# Reading a minibinder's interface with aspartyl-tRNA amidotransferase

The target is a bacterial protein annotated as an aspartyl-tRNA amidotransferase, possibly a single domain of it.

Target sequence: MLQDQIDNDYKKAMLEKNQVKSSTVSFLRAQIKNVIIDKKTDKLPDVEVIAIIKKQVKQRQDSIEQFGKGGRTDLVEKEKAELNILLSYLPAEMLETDLKGIVEAAVKEAQATGVKDMGKVMKVLLPQVAGKADSKRVSDLVKEILSRM

The starting design is a minibinder of 94 residues: QHRERDARSYEERLERALERAFEKALREVASGKVDPESAADYLREAARRIAARILRRLPPSGRPALEHLYKRMRRQGVEELQVEAREIRLERER

Here is the predicted structure of the unmutated complex.
Amino acid sequence: MLQDQIDNDYKKAMLEKNQVKSSTVSFLRAQIKNVIIDKKTDKLPDVEVIAIIKKQVKQRQDSIEQFGKGGRTDLVEKEKAELNILLSYLPAEMLETDLKGIVEAAVKEAQATGVKDMGKVMKVLLPQVAGKADSKRVSDLVKEILSRM
Amino acid sequence: QHRERDARSYEERLERALERAFEKALREVASGKVDPESAADYLREAARRIAARILRRLPPSGRPALEHLYKRMRRQGVEELQVEAREIRLERER
């Protein structure tokens, strides 16, 4: 059960004093708990937990774009760390469709205009997808998107 | 560099002030001074005043990033407070 994994990760992050992870997972747990209270249930099915995670992934992608436009690379890196934590909960197959969104956000952040900017895009993107997507699949998708530009 | 260091200082002030506002809101809900159903709006208003005070001191070029940070932190704090307030209300209804 994904909810149980998230709860265990929160306890572990608190014991380890991992503030980035504990804060990220705390916010996720709050959204899950509010839905649980609304539904008057004990737990959410994994499909519903995944939907909540995807919403937070989108929020982190938007923040990365906004902080990048403002030149705040320190804030971008904090958001990327949280994004990587959230992505760790998503199944690899579901990451394919979300990966396109993540790549498109990275292209905008890097201000990429074509395939010549591949390295800039990968520099932005790799921290976000490390350990959650195959490197070849990621680079192929980036090439595909930059080629359409 | 001076401008980048100043923005980090305002970020730290914003974070600390918002954390204190969350802690205060939780205490006031727990003590009965703030009704649990009003908790989210109570924190939103406190957070808005904090952001207005801190952000107006920034040069215009730094404001969009910190405004976004404020909104992101506000969303998280309100969501977390709402859980605690709703649990308090449920306990009182027993």

The site is almost entirely helical. It includes target F27, A30, N34, I37 and D38 along one stretch, S63, F67, E79 and E82 farther along the chain, and R72 in a loop. The binder faces it mainly with helix 3.

All structures and outcomes here are computed predictions for the interface, and none is measured. Each variant is made from the reference, the best design so far, and compared with it. Replacements always refer to the binder.

## 1. E80S/R86M

What happens when two charged residues of helix 3 become serine and methionine?

The pair is predicted to impair binding severely. In the reference, binder E80 hydrogen-bonds to target S26 and lies against A30. Binder R86 hydrogen-bonds to target N34, rests on I37 and forms a salt bridge with D38. Methionine could cover I37 but cannot supply the charge. The variant has no reliable pose, and either replacement could be responsible.

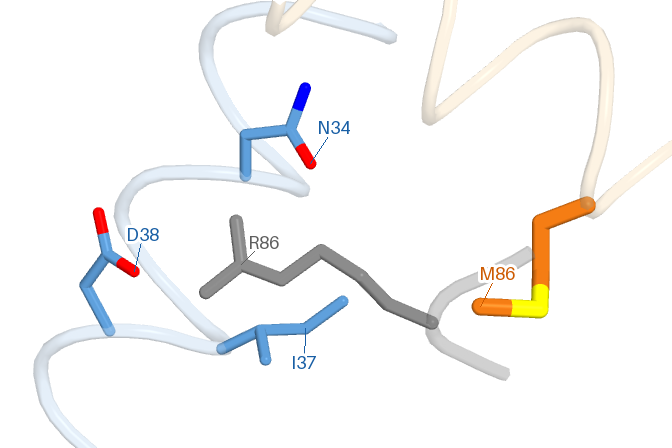
R86M laid onto the reference pose near target N34, I37 and D38, with the old side chain gray, the new one orange and target residues blue. These views use one predicted model apiece and draw its polar contacts as dashes; the text follows the consensus of the predictions, so the two can differ.

## 2. R72M/R75Q

Can neutral side chains stand in for these two arginines?

The variant is far less likely to bind, by the model. Binder R72 forms salt bridges with target E79 and E82, while binder R75 lies against target F27 and Q59. The variant cannot be placed confidently. Losing the charge facing the glutamates is a plausible cause, though the replacements are not separated.

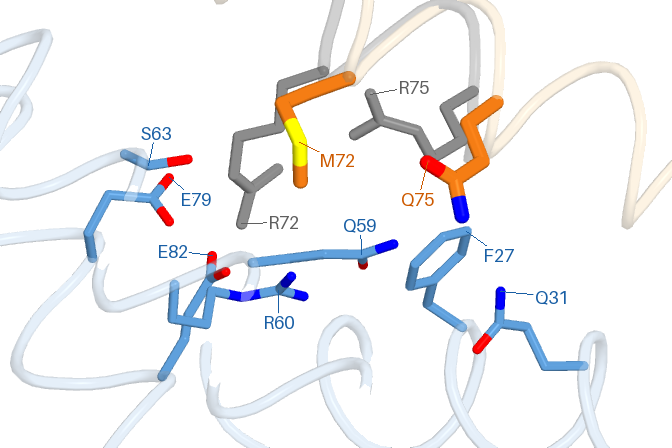
R72M/R75Q with target F27, Q59, R60, E79 and E82.

## 3. R72K

Is lysine equivalent to arginine here?

It underperforms in silico. Binder K72 keeps the salt bridges to target E79 and E82 and sits clear of the like-charged R60. Elsewhere, binder E87 pairs with target K33, but binder E79 loses its hold on target A30 and its hydrogen bonds to N34. The cost may lie in this shift along the helix.

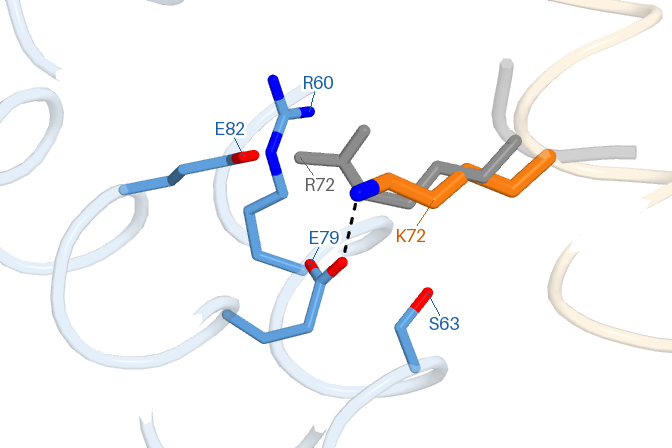
R72K with target R60, S63, E79 and E82.

## 4. Q76E

What follows from exchanging an amide for an acid of the same shape?

The calculation strongly disfavors it. Binder Q76 hydrogen-bonds to the side chain and backbone of target S23 and lies against F27. With glutamate, no dependable pose emerges. Glutamate cannot donate a hydrogen bond, and its charge may be costly to bury beside an aromatic ring.

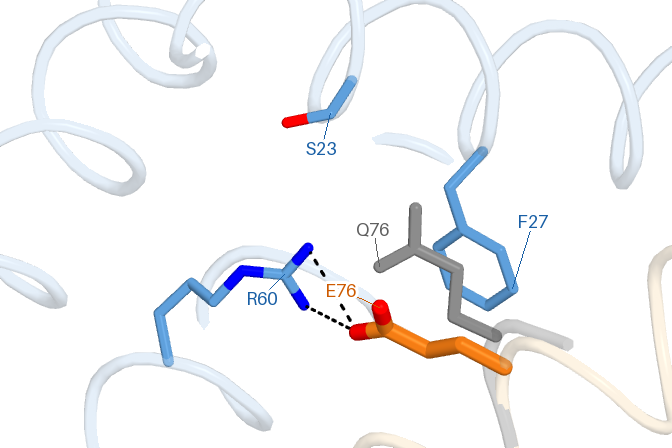
Q76E with target S23, F27 and R60.

## 5. E80M/V83A

How does a methionine at 80 fare alongside a smaller residue at 83?

Predicted binding is essentially unchanged. Binder M80 gives up glutamate's hydrogen bond to target S26 and lies against F27 as well as A30. Binder A83 still meets target A30 and K33, and its backbone hydrogen-bonds to N34. Both replacements may be neutral, or their effects may cancel.

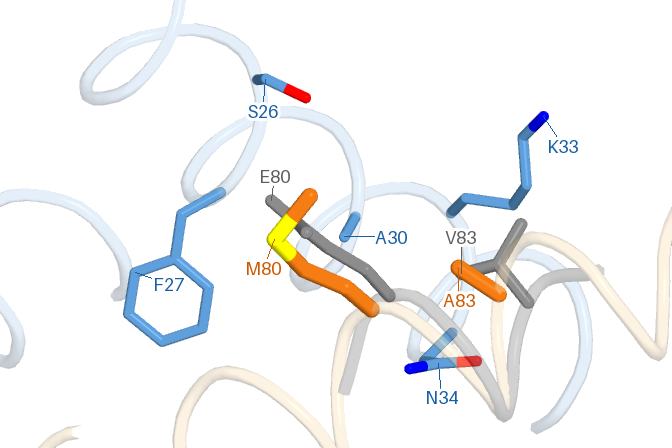
E80M/V83A with target S26, F27, A30, K33 and N34.

## 6. R86V

Does a small hydrophobic residue suit the position beside target I37?

Valine is predicted to diminish binding sharply, and the model finds no trustworthy pose. It can neither hydrogen-bond to target N34 through its side chain nor pair with D38, as binder R86 does. This single replacement suggests that losing R86 could be enough to explain variant 1.

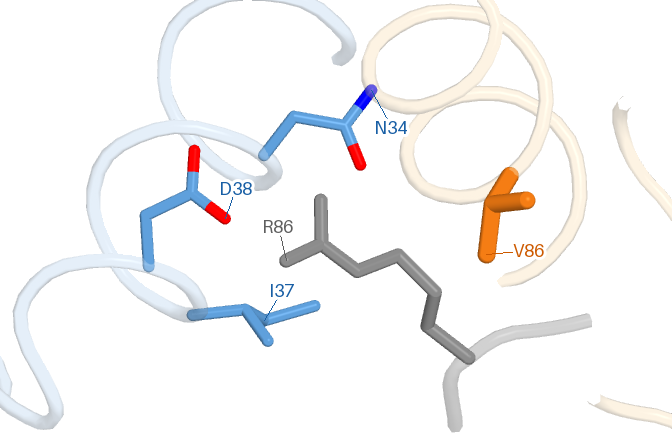
R86V laid onto the reference pose, with target N34, I37 and D38.

## 7. L69I

What does moving the branch point of a leucine do?

The variant underperforms badly in silico. Binder L69 rests on target F67, whereas the isoleucine variant has no convincing placement. Isoleucine branches next to the backbone, which may spoil the fit against the ring or strain the helix. The contacts cannot settle which.

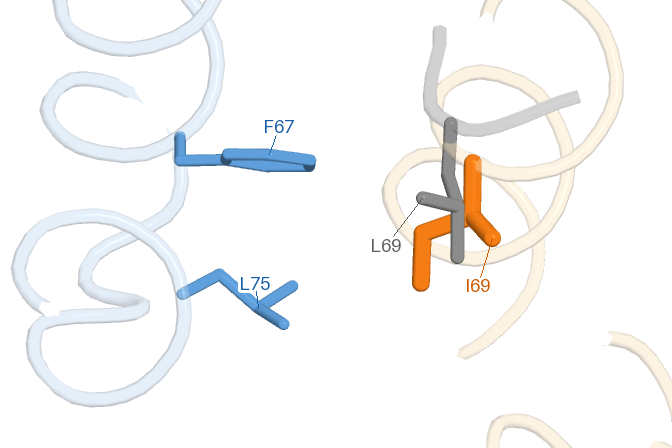
L69I with target F67 and L75.

## 8. E79T

How does a short, neutral side chain compare with glutamate at binder position 79?

It is predicted to improve binding, and E79T becomes the reference. Binder T79 keeps the contacts with target F27, A30 and Q31 and the hydrogen bond from its own backbone to N34. The side-chain bond to N34 goes, as does the bond from binder E80 to target S26. Threonine probably fills this partly nonpolar spot without the cost of burying a charge.

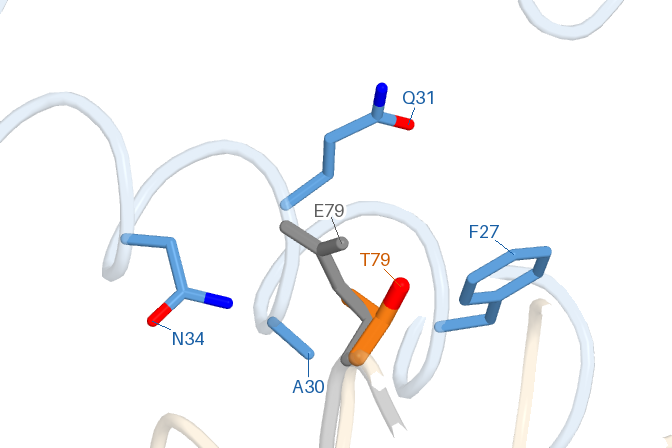
E79T with target F27, A30, Q31 and N34.

## 9. R8L

Does leucine at this helix 1 position make a difference?

The calculation is indifferent, so the reference stays. Neither binder R8 nor L8 touches the target consistently here, which fits the outcome. Binder E80 regains its hydrogen bond to target S26 with no evident benefit.

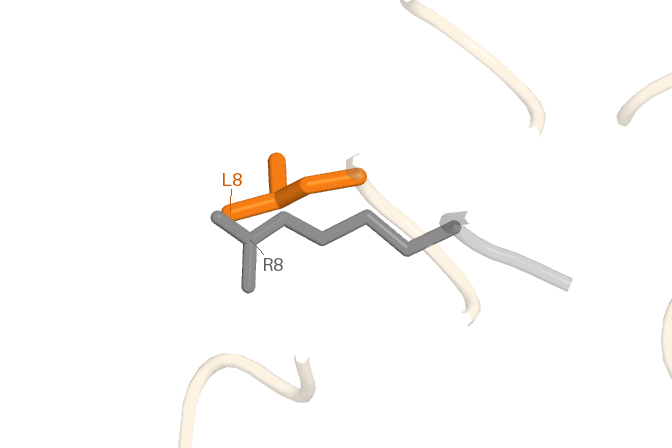
R8L, with no target residue close enough to be drawn.

## 10. R72K/L90I

What happens when lysine at 72 comes with isoleucine at 90?

The variant performs about as well as the reference in silico and is not kept. Binder K72 preserves the salt bridges to target E79 and E82. Binder I90 reaches target I37, which leucine does not steadily do, while binder Q82 slips off target N34. The new packing may offset the cost of lysine seen in variant 3, but the reference has also changed since then.

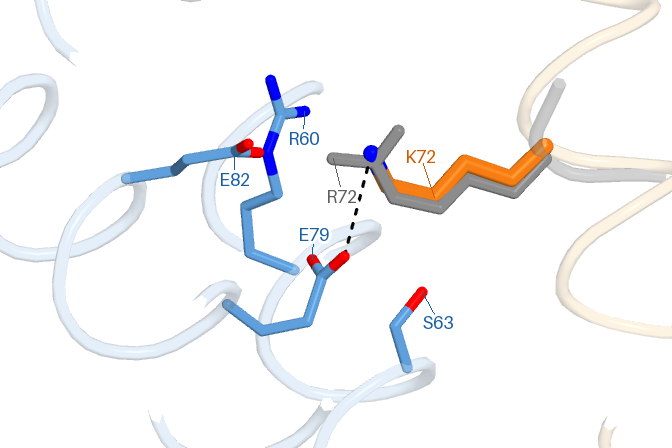
R72K with target R60, S63, E79 and E82.

## 11. Q82K

Can lysine take over from glutamine beside target N34?

This variant is less likely to bind, by the model. Binder Q82 sits against target N34, while K82 only grazes it. A neutral amide seems a better neighbor for asparagine than a long, charged chain that prefers solvent.

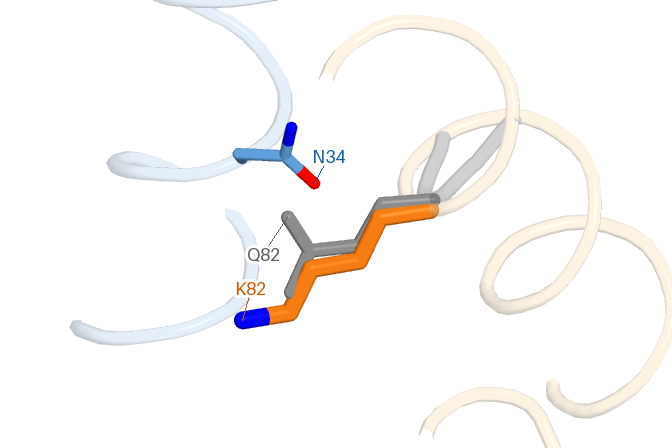
Q82K with target N34.

## 12. R75D

What does reversing the charge at binder position 75 do?

Predicted binding hardly moves, and the reference stands. Binder R75 lies against target F27 and Q59, whereas D75 just brushes F27. That packing appears dispensable, which points toward R72M as the likelier problem in variant 2, although glutamine at 75 is never tested alone.

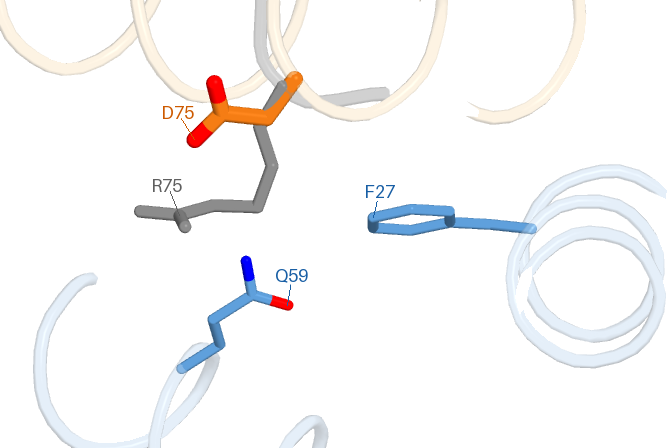
R75D with target F27 and Q59.

## 13. H68Q/R72K

How does lysine at 72 fare with glutamine at 68?

The pair is predicted to impair binding greatly. Binder H68 hydrogen-bonds to target S63 and nestles against S63, Q66 and F67. Binder Q68 keeps Q66 and F67 but loses S63, while K72 retains its salt bridges. Binder Q82 also leaves target N34. Since R72K costs less in variants 3 and 10, losing histidine probably contributes.

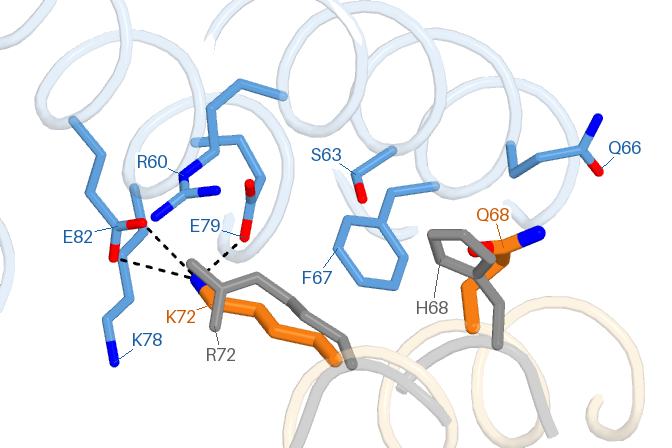
H68Q/R72K with target S63, Q66, F67, E79 and E82.

## 14. R75Q/V83H

What results from glutamine at 75 together with histidine at 83?

The calculation heavily disfavors the combination and yields no reliable pose. The reference has binder R75 against target F27 and Q59, and binder V83 against target A30 and K33. Position 75 accepts aspartate and 83 accepts alanine in earlier variants, so crowding by the histidine ring is a reasonable but unproven explanation.

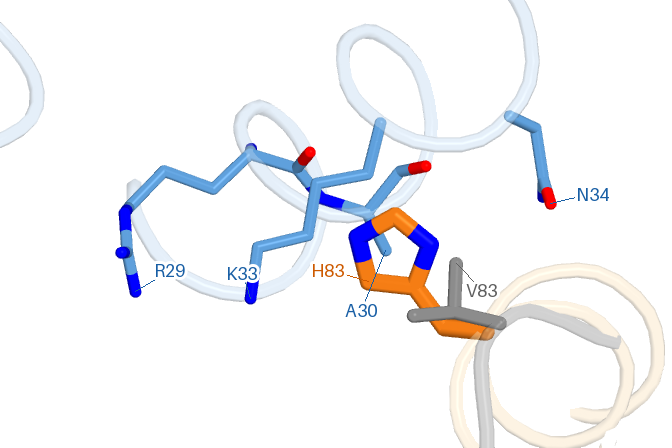
V83H laid onto the reference pose, with target R29, A30, K33 and N34.

## 15. A65V/E80M

What comes of adding nonpolar surface at two separate points on helix 3?

The pair is predicted to boost binding and becomes the reference, with E79T retained. Binder A65 only skims target F67 and R72, but V65 fits against both and against G70. Binder M80 covers target F27 and A30, which E80 scarcely reaches. Binder R8 also settles against target R72. Fuller packing likely explains the gain, though neither replacement is tested alone.

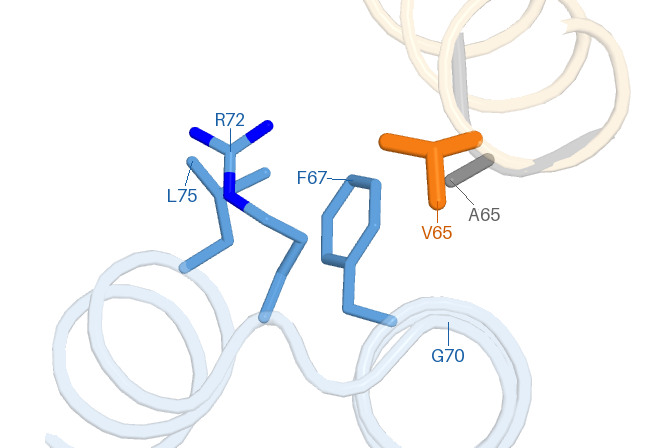
A65V with target F67, G70, R72 and L75.

## 16. Q76I/T79F

How do two hydrophobic replacements facing target F27 fare?

They underperform in silico. Binder I76 touches target F27, as Q76 does. Binder F79 also meets F27 but loses threonine's contacts with A30 and Q31 and the backbone bond to N34. Binder Q82 leaves target N34, and binder R8 leaves target R72 and D74. The ring may be too large for this spot, though I76 could share the blame.

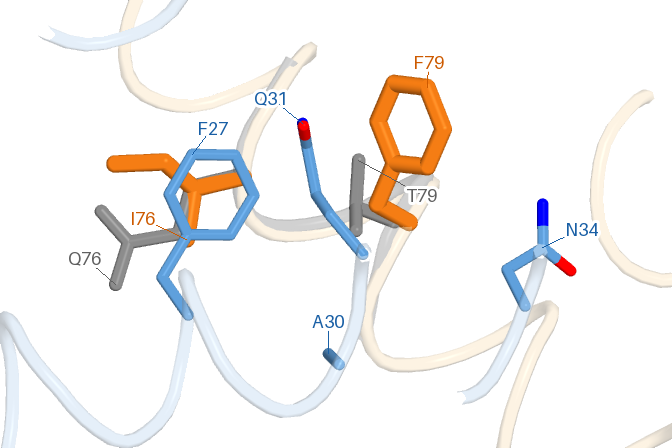
Q76I/T79F with target F27, A30, Q31 and N34.

## 17. E11M/M80E

What happens when glutamate and methionine trade places?

The exchange is predicted to diminish binding. Binder M11 lies against target R72 and L75 but forfeits glutamate's salt bridge to that arginine. Binder E80 hydrogen-bonds to target S26 and the backbone of F27, in place of methionine's packing on F27. The new bonds apparently do not repay the lost charge pair, the lost packing, or both.

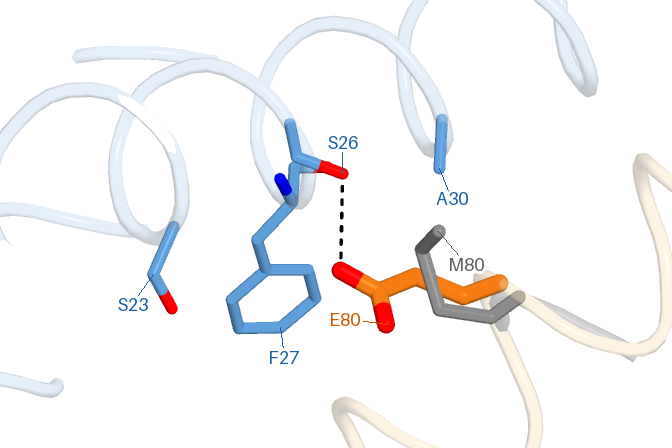
M80E with target S23, S26, F27 and A30.

## 18. R72Y/R89K

How does tyrosine at 72 do alongside lysine at 89?

The calculation disfavors the pair. Binder Y72 hydrogen-bonds to target E79 and E82, but arginine's salt bridges are gone. Binder R89 only grazes target I37, and K89 has no lasting contact. Position 72 is therefore the likelier cause, with a neutral hydroxyl a poor substitute for positive charge.

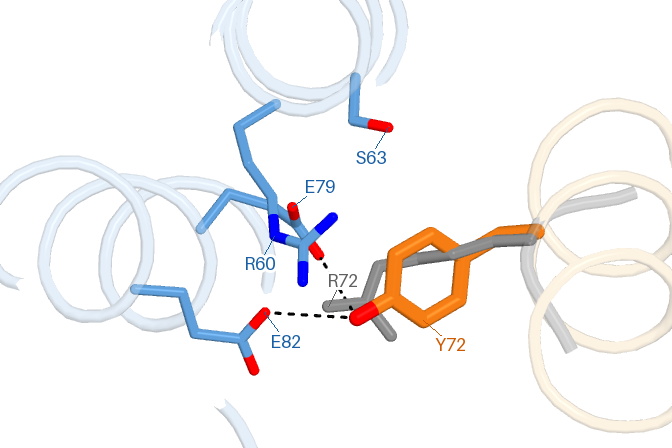
R72Y with target R60, S63, E79 and E82.

## What the target wants from a binder

The best design is variant 15, which carries A65V/E79T/E80M. It is far more likely to bind than the starting design, by the model, and its interface is predicted with confidence.

Final sequence: QHRERDARSYEERLERALERAFEKALREVASGKVDPESAADYLREAARRIAARILRRLPPSGRPVLEHLYKRMRRQGVTMLQVEAREIRLERER

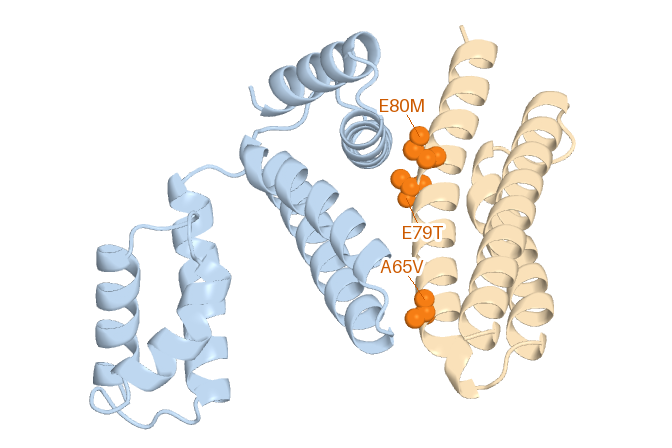
The final complex, with the target pale blue, the binder pale orange and the side chains that differ from the start as orange spheres.

The predictions favor positive charge facing the target's acidic residues: binder R86 at target N34 and D38, and binder R72 at target E79 and E82. Lysine at 72 keeps the salt bridges but never brings a gain. Binder E11, paired with target R72, may also be worth keeping.

Around target F67, they favor leucine at binder position 69, probably histidine at 68 to reach target S63, and valine at 65. Along target F27, A30 and N34, they favor neutral binder residues: glutamine at 76 and 82, threonine at 79, methionine at 80 and a small side chain at 83. The support for V65 and M80 is joint. Binder positions 8 and 75 appear more forgiving.

The calculations argue against valine at binder position 86, isoleucine at 69, glutamate at 76 and lysine at 82. Less certainly, since these come only in pairs, they also discourage neutral residues at 72 and bulky rings at 79 or 83.